Nanobody variants against the chemotaxis protein methyltransferase CheR

The target is the chemotaxis protein methyltransferase CheR from Burkholderiales; the sequence used may be only one domain of it.

Target sequence: MSKPKRILVADDNRDAADSLAVVLEICGHETCVAYDGQQAVELAEEFGPDIVILDINMPVMDGYEAARSLRHLAGERLVLVAVTGVPMSETREKAADSGFDVHFTKPVELRDLEDAMRVK
Starting nanobody, numbered sequentially from its first residue: QVQLVESGGGLVQAGGSLRLSCAASGRTDDTRFMGWFRQAQGKEREFVATILVSIGVTYYTNSVKGRFTISRDDATNTVYLQMNSLKPEDTAIYYCAASNSRVLRAYPIADDYDYWGQGTQVTVSS

Here is the predicted structure of the unmutated complex.
């Protein structure tokens, strides 16, 4: 059983965000969901997450913009995880430049997320 | 602005069943959870059951698991609580509640819920 974490999940697909949040809650974590990048930044300030999982392609504020804002607000303690529906070759460099610690192509395995939670 | 109206309460003998209904109206698009709390005389409101509206996942307090079932009709924005095998300890005012909360935690608490119905009395006699 992994150590409880506070995890914010941001995805404009509401069912996807809620489904991942439920799985993580079953694993013992407290979760918060955002449905766009602006919500992700606002809710992160209020919720105080240990880990943020961001879909890259979101309306209003994309995942790259959101990641830069979150890194600015929370510093290096925050684990930022990128999740994308496109090949990693198209996103890897930009994700690293935006402050993500880890990134995955959808669908993401729970084990991989648990490993990412231990990066810091 | 969400309005919640409960119905279906009443008097029933132990072992019996009741079905509560909660009709939601107004600005329901942002509602993430709909559920039920109850308050027995002299006690604080306690969580009973809730449903995550988007994907239909349900949560129950331990004392009602296997006896109560929460369900939702998307077309009518109505939530139901089917209460079977009722016990005198289930006697309470039952409140429908709705939440925009983005947080999911193991213990749903009343403070996480933004909108409340007026309550419907359920009385279970011995």
């Amino acid at each position: 059983m992994s150590k409880p974490k506070r995890i914010l999940v941001a995805d404009d697909n509401r069912d996807a965000a809620d489904s991942l949040a439920v799985v993580l809650e079953i694993c013992g974590h407290e979760t918060c969901v955002a449905y766009d990048g602006q919500q992700a930044v606002e809710l992160a300030e209020e919720f105080g997450p240990d880990i943020v999982i961001l879909d890259i392609n979101m309306p209003v504020m994309d995942g790259y913009e959101a990641a830069r804002s979150l890194r600015h607000l929370a510093g290096e303690r925050l684990v930022l995880v990128a999740v994308t529906g496109v090949p990693m070759s198209e996103t890897r460099e930009k994700a690293a430049d935006s402050g993500f610690d880890v990134h995955f192509t959808k669908p993401v395995e729970l084990r991989d997320l648990e490993d990412a939670m231990r990066v810091k | 602005q969400v309005q919640l109206v409960e119905s279906g309460g009443g008097l029933v003998q132990a072992g019996g069943s009741l079905r509560l209904s909660c009709a939601a109206s107004g600005r329901t698009d942002d509602t993430r959870f709909m559920g039920w709390f109850r308050q027995a005389q002299g006690k604080e409101r306690e969580f009973v059951a809730t449903i995550l509206v988007s994907i239909g996942v349900t949560y129950y307090t331990n004392s009602v698991k296997g006896r109560f079932t929460i369900s939702r009709d998307d077309a009518t924005n109505t939530v139901y609580l089917q209460m079977n095998s009722l016990k005198p300890e289930d006697t309470a005012i039952y409140y429908c509640a709705a939440s925009n909360s983005r947080v999911l935690r193991a213990y749903p608490i009343a403070d996480d819920y933004d909108y409340w119905g007026q309550g419907t009395q359920v009385t279970v006699s011995s």

Every structure and every effect described here was computed; none was measured.

1. The first variant carried Val57→Lys/Tyr59→Phe/Val103→Gln, and it was strongly disfavored by the calculation. In the starting nanobody, Val57 in CDR2 lay against the target's Val22, Tyr59 came only marginally close to Val22 and Glu25, and Val103 in CDR3 packed against Glu30, Cys32 and Phe47. The model could not place the variant with confidence, so no new contacts can be described. One likely contributor is the polar Gln103 facing the largely nonpolar surface of Cys32 and Phe47, but the three mutations were not separated. The starting nanobody remained the best design so far.

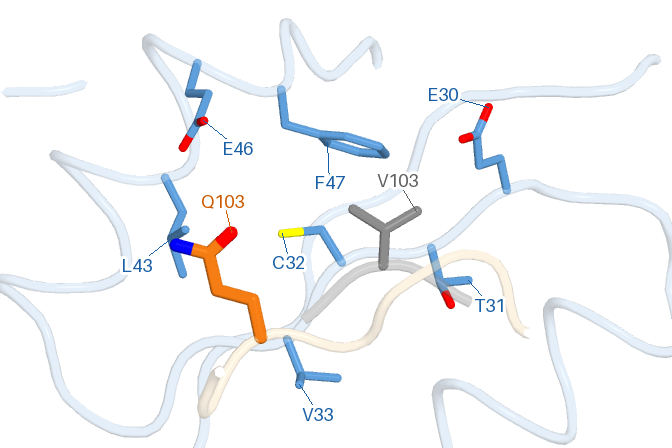
Close-up of Val103→Gln laid onto the earlier pose, with the old side chain in gray, the new one in orange and target residues including Glu30, Cys32 and Phe47 in blue. In every panel, a dashed line is a polar contact in that particular model; the text goes by what most predictions agree on, which may be fewer bonds.

2. Arg102→Leu, a single mutation in CDR3, came next, and computed binding went down by a large margin. The binder's Arg102 had been busy: its backbone hydrogen-bonded with the backbone of the target's Val33, while its side chain packed on Val33, Tyr35 and Leu43 and hydrogen-bonded to Gln39. With Leu102 the placement became unreliable. Leucine is greasy enough for Val33 and Leu43 but cannot make a side-chain hydrogen bond, which probably mattered here. The starting nanobody was kept.

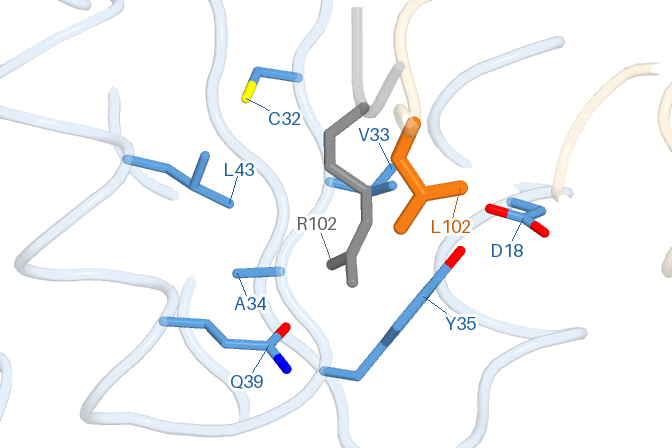
Close-up of Arg102→Leu laid onto the earlier pose, with the target's Val33, Tyr35, Gln39 and Leu43 among the residues drawn.

3. With Ala106→Asp, also in CDR3, the variant was far inferior by the score. Ala106 had made only a marginal contact with the target's Glu25, and the model gave no dependable position for its replacement. Even so, a plausible reason is at hand: aspartate brings a negative charge close to a glutamate that is also negative, and the two should repel. The starting nanobody stayed in place.

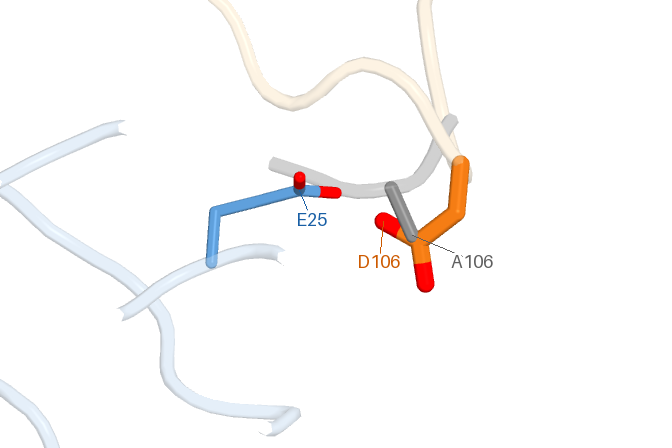
Close-up of Ala106→Asp laid onto the earlier pose, with the target's Glu25 drawn.

4. Tyr59→Phe/Arg102→Gln returned to two positions already seen, and the predicted effect was again strongly negative. Tyr59 had only a slight contact with the target's Val22 and Glu25, whereas Arg102 held the Val33, Tyr35, Gln39 and Leu43 site described above. No trustworthy pose emerged for the pair. Glutamine is polar but shorter than arginine and uncharged, so it may not have filled the same role; Tyr59→Phe could have contributed too. The best design so far did not change.

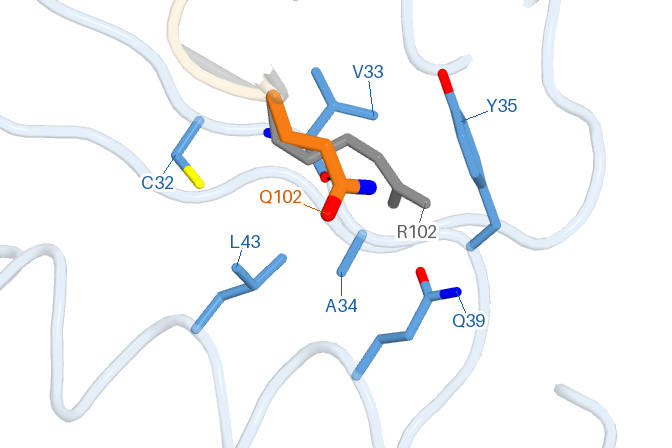
Close-up of Arg102→Gln beside the target's Val33, Tyr35, Gln39 and Leu43.

5. The CDR2 pair Ile55→Lys/Val57→Tyr was disfavored by the calculation, and heavily. Ile55 had packed against the target's Asp15, Asp18 and Ser19, with Val57 next to it on Val22. Opposite charges might have been expected to make Lys55 welcome beside two aspartates, yet the variant lost its confident placement. The contacts do not settle why; the bulk of Tyr57 is one possible problem, and the mutations were not tested apart. The starting nanobody was retained.

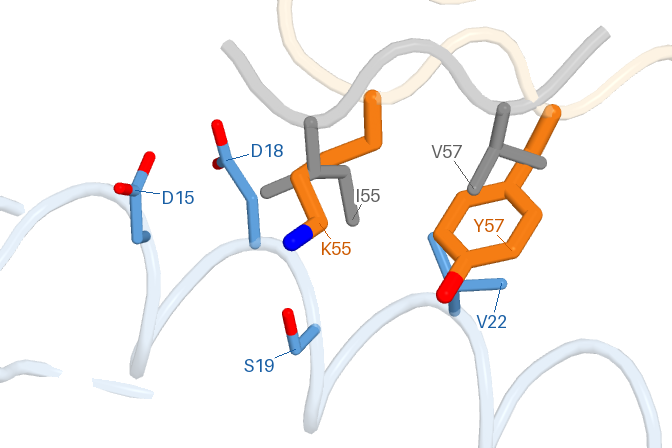
Close-up of Ile55→Lys/Val57→Tyr, with the target's Asp15, Asp18, Ser19 and Val22 drawn.

6. A variant with Asp29→Lys/Asp30→Ser in CDR1 and Ile55→Val in CDR2 was modelled next; it fell far below the best design so far. Asp29 had sat at the edge of the target's Arg14, Asp30 had no lasting contact, and Ile55 had packed on Asp15, Asp18 and Ser19. The new interface could not be modelled reliably. Lys29 would place a positive charge near the positive Arg14, a likely source of repulsion, though the blame cannot be assigned among three mutations. The starting nanobody carried on.

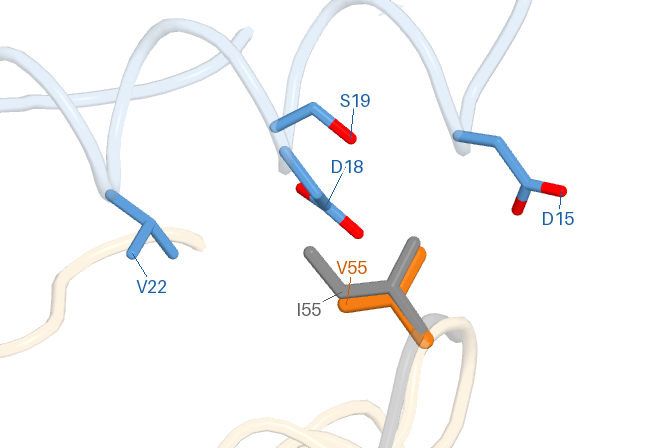
Close-up of Ile55→Val laid onto the earlier pose, with the target's Asp15, Asp18, Ser19 and Val22 drawn.

7. Ser54→Arg in CDR2 sent computed binding sharply down. Ser54 had formed a hydrogen bond to the target's Asp18. On charge alone, arginine should suit an aspartate, but the model lost its certainty about how this variant would sit. Size offers a reasonable explanation: a long side chain replaced a very small one at a position already close to the target. The starting nanobody was still the one to build on.

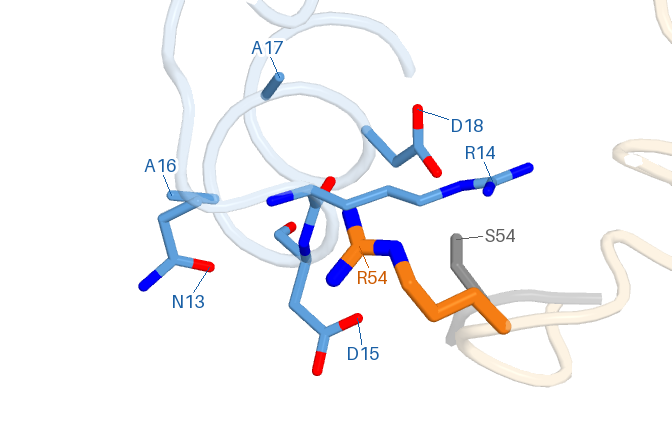
Close-up of Ser54→Arg laid onto the earlier pose, with the target's Arg14, Asp15 and Asp18 among the residues drawn.

8. Arg32→Asp, in CDR1, had a large negative predicted effect. Arg32 had formed a salt bridge with the target's Asp18, packed on Val33 and hydrogen-bonded to Tyr35. None of these could be confirmed for Asp32, because the variant had no reliable pose. The mutation turned an attractive charge pair into two negative charges facing each other, which probably explains much of the loss. The starting nanobody was not displaced.

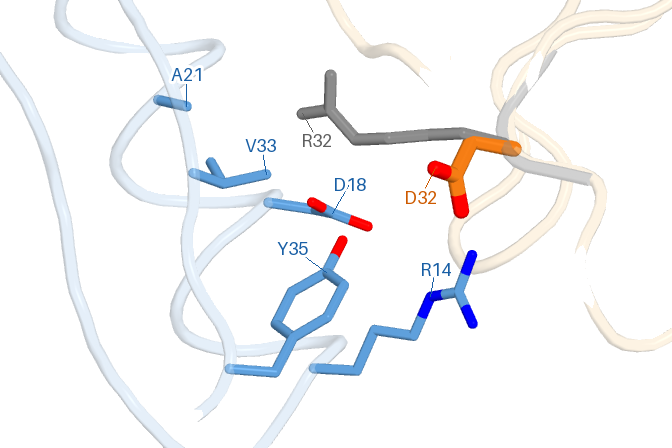
Close-up of Arg32→Asp laid onto the earlier pose, with the target's Asp18, Val33 and Tyr35 among the residues drawn.

9. Arg105→Gln in CDR3 proved far inferior by the score. The binder's Arg105 had made a salt bridge with the target's Glu30. Glutamine is polar but carries no charge, so it could not have kept that salt bridge, and this is the probable weakness; the model offered no secure placement to check it against. The starting nanobody held its position.

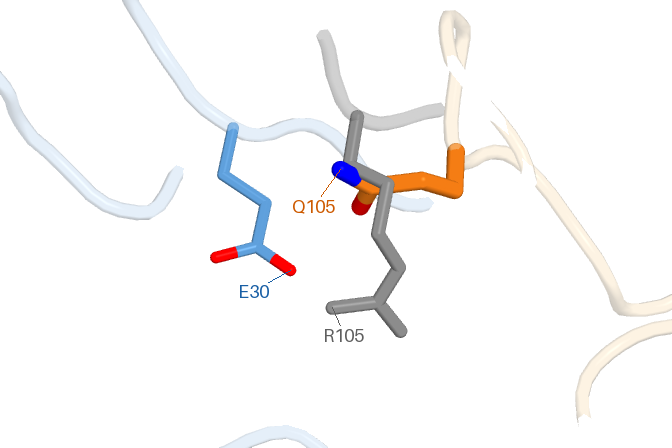
Close-up of Arg105→Gln laid onto the earlier pose, with the target's Glu30 drawn.

10. Arg102→His was favored by the calculation, a clear gain. The backbone hydrogen bond between residue 102 and the target's Val33 survived, and packing on Tyr35 and Leu43 continued. The side chain now hydrogen-bonded to the backbone of Val33, in place of Arg102's bond to Gln39. Histidine is both aromatic and able to hydrogen-bond, a combination that leucine and glutamine lack, and that may be why it suited this site. The variant became the best design so far, and His102 was carried forward.

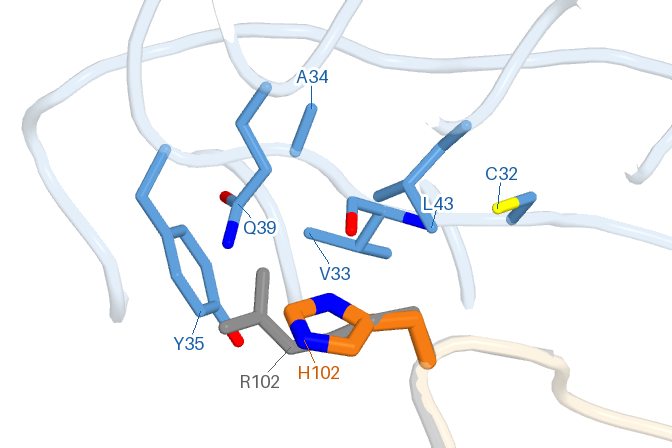
Close-up of Arg102→His, with the target's Val33, Tyr35, Gln39 and Leu43 among the residues drawn.

11. Val53→Trp/Asp114→Lys paired a CDR2 mutation with one in CDR3, and computed binding went up again, by a clear margin. Neither position had a steady contact with the target before or after. The contacts therefore do not explain the gain, nor do they show which mutation was responsible. The variant took over as the best design so far, so Trp53 and Lys114 joined His102.

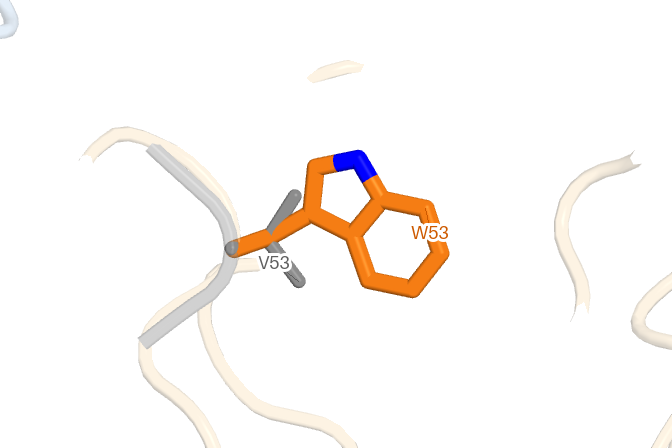
Close-up of Val53→Trp, where no target residue lies close enough to be drawn.

12. Leu104→Tyr/Arg105→Asn changed two neighbors in CDR3 and was strongly disfavored by the calculation. Leu104 had packed against the target's Val22 and Glu25 while its backbone hydrogen-bonded with that of Thr31; Arg105 had its salt bridge with Glu30. The model could no longer settle on a pose. Asparagine, like the glutamine tried earlier, lacks the charge for a salt bridge, a probable factor, although the larger Tyr104 may also have hurt. The design with His102, Trp53 and Lys114 was kept.

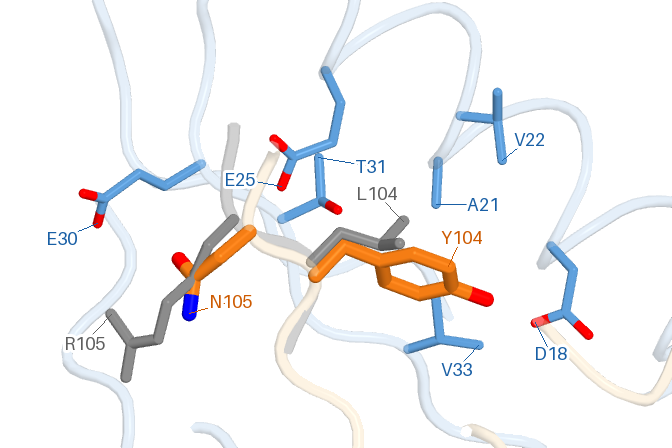
Close-up of Leu104→Tyr/Arg105→Asn, with the target's Val22, Glu25, Glu30 and Thr31 among the residues drawn.

13. Asp30→Glu/Leu52→Pro/Ile55→Val spanned CDR1 and CDR2, and its predicted effect was negative and large. Asp30 now had a marginal contact with the target's Arg14, Leu52 packed on Asp18, and Ile55 lay against Asp15, Asp18 and Ser19. No confident arrangement was found for the variant. Proline is rigid and may have disturbed the loop, but this remains a guess with three mutations made together. The best design so far was unchanged.

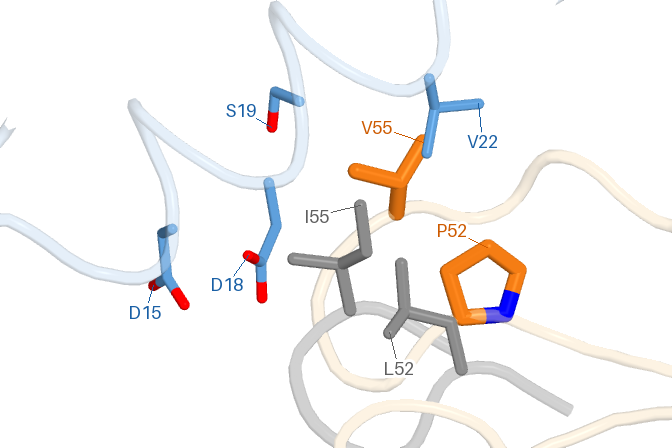
Close-up of Leu52→Pro/Ile55→Val, with the target's Asp15, Asp18, Ser19 and Val22 drawn.

14. His102→Ile/Arg105→Lys, both in CDR3, left the variant far inferior by the score. His102 had hydrogen-bonded to the target's Val33 through both backbone and side chain and packed on Tyr35 and Leu43, while Arg105 held Glu30 in a salt bridge. Their replacements had no dependable pose. Lysine keeps the positive charge, so the likelier fault is isoleucine, whose side chain cannot hydrogen-bond; the pair was not split to prove it. His102 and Arg105 both stayed.

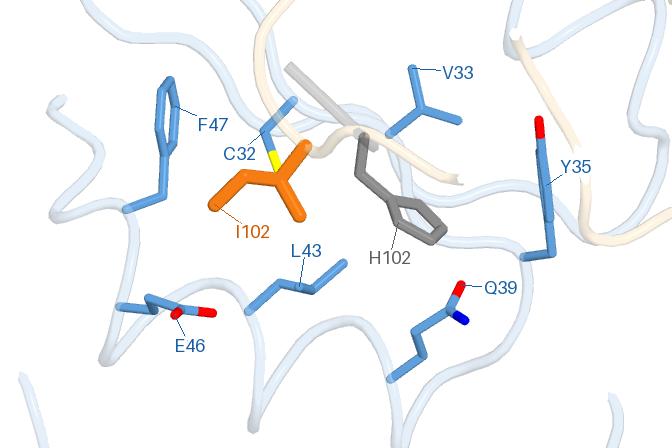
Close-up of His102→Ile, with the target's Val33, Tyr35, Gln39 and Leu43 among the residues drawn.

15. Val103→Ile, made alone in CDR3, was disfavored by the calculation, though far less severely than the variants that lost their pose. This one was placed confidently. Ile103 still packed on the target's Cys32 and Phe47 but no longer on Glu30. The extra bulk of isoleucine may have shifted the fit slightly. Val103 was kept in the best design so far.

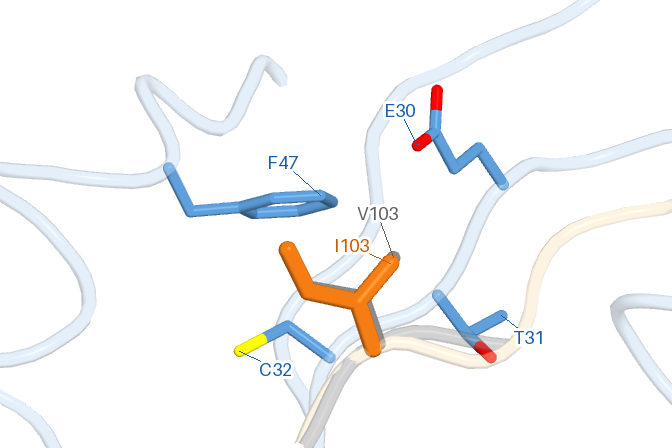
Close-up of Val103→Ile, with the target's Glu30, Thr31, Cys32 and Phe47 drawn.

16. Val103→Ile/Asp111→Glu/Asp112→Lys repeated that mutation with two more in CDR3, and computed binding went up by a large margin. Ile103 again packed on the target's Cys32 and Phe47 without Glu30, and residues 111 and 112 had no steady contact before or after. The visible change was at the binder's Arg105, which exchanged its salt bridge with Glu30 for one with Glu25 and gained a side-chain hydrogen bond to the backbone of Gly28; Val57 lost its packing on Val22. Since Val103→Ile alone was unfavorable, the gain depended on Glu111, Lys112 or both, perhaps through an indirect effect on Arg105. The variant became the best design so far.

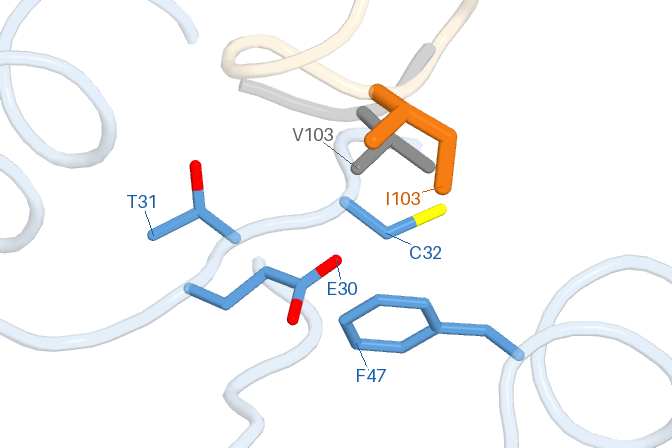
Close-up of Val103→Ile in the variant that also carries Asp111→Glu/Asp112→Lys, with the target's Glu30, Thr31, Cys32 and Phe47 drawn.

The last variant was also the best overall, and far superior to the starting nanobody by the score. It combines Val53→Trp, Arg102→His, Val103→Ile, Asp111→Glu, Asp112→Lys and Asp114→Lys.

Final nanobody: QVQLVESGGGLVQAGGSLRLSCAASGRTDDTRFMGWFRQAQGKEREFVATILWSIGVTYYTNSVKGRFTISRDDATNTVYLQMNSLKPEDTAIYYCAASNSHILRAYPIAEKYKYWGQGTQVTVSS

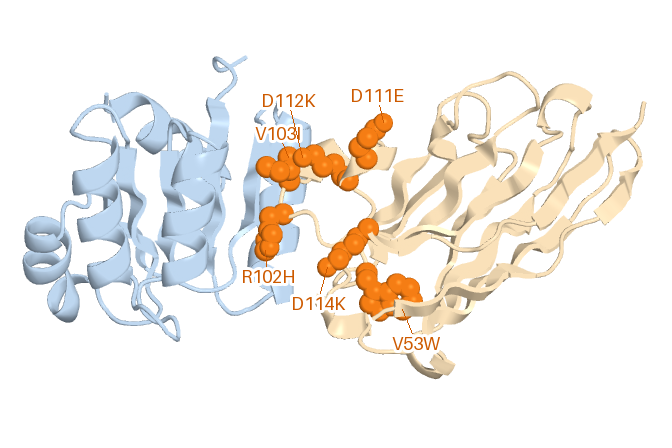
The whole final complex, with the target in pale blue, the binder in pale orange and the side chains that differ from the start shown as orange spheres.

What the predictions favor against this target is a binder that answers its acidic residues with positive charge and its nonpolar strand with compact, mostly greasy side chains. Arginine at binder position 32 met Asp18, and aspartate there was heavily penalized. Arginine at 105 paired with Glu30 or Glu25; uncharged glutamine failed alone and asparagine failed in company, while lysine was tried only alongside His102→Ile and remains unsettled. Position 102 favored histidine, which can pack on Tyr35 and Leu43 and hydrogen-bond to Val33; leucine failed alone, and glutamine and isoleucine failed in combinations.

Position 103 called for a nonpolar side chain against Cys32 and Phe47. Valine was better than isoleucine when that was the only change, yet isoleucine belonged to the best design. Leu104, Leu52 and Ile55 supplied further nonpolar packing, and every variant that altered them fared badly, always with other mutations present. Position 54 favored a small hydroxyl side chain near Asp18 over a long arginine, so positive charge is no cure-all, and an acid at 106, near Glu25, is best avoided. Finally, positions 53, 111, 112 and 114 deserve attention although they touch nothing on the target: mutations there accompanied two of the predicted gains, for reasons the contacts do not reveal.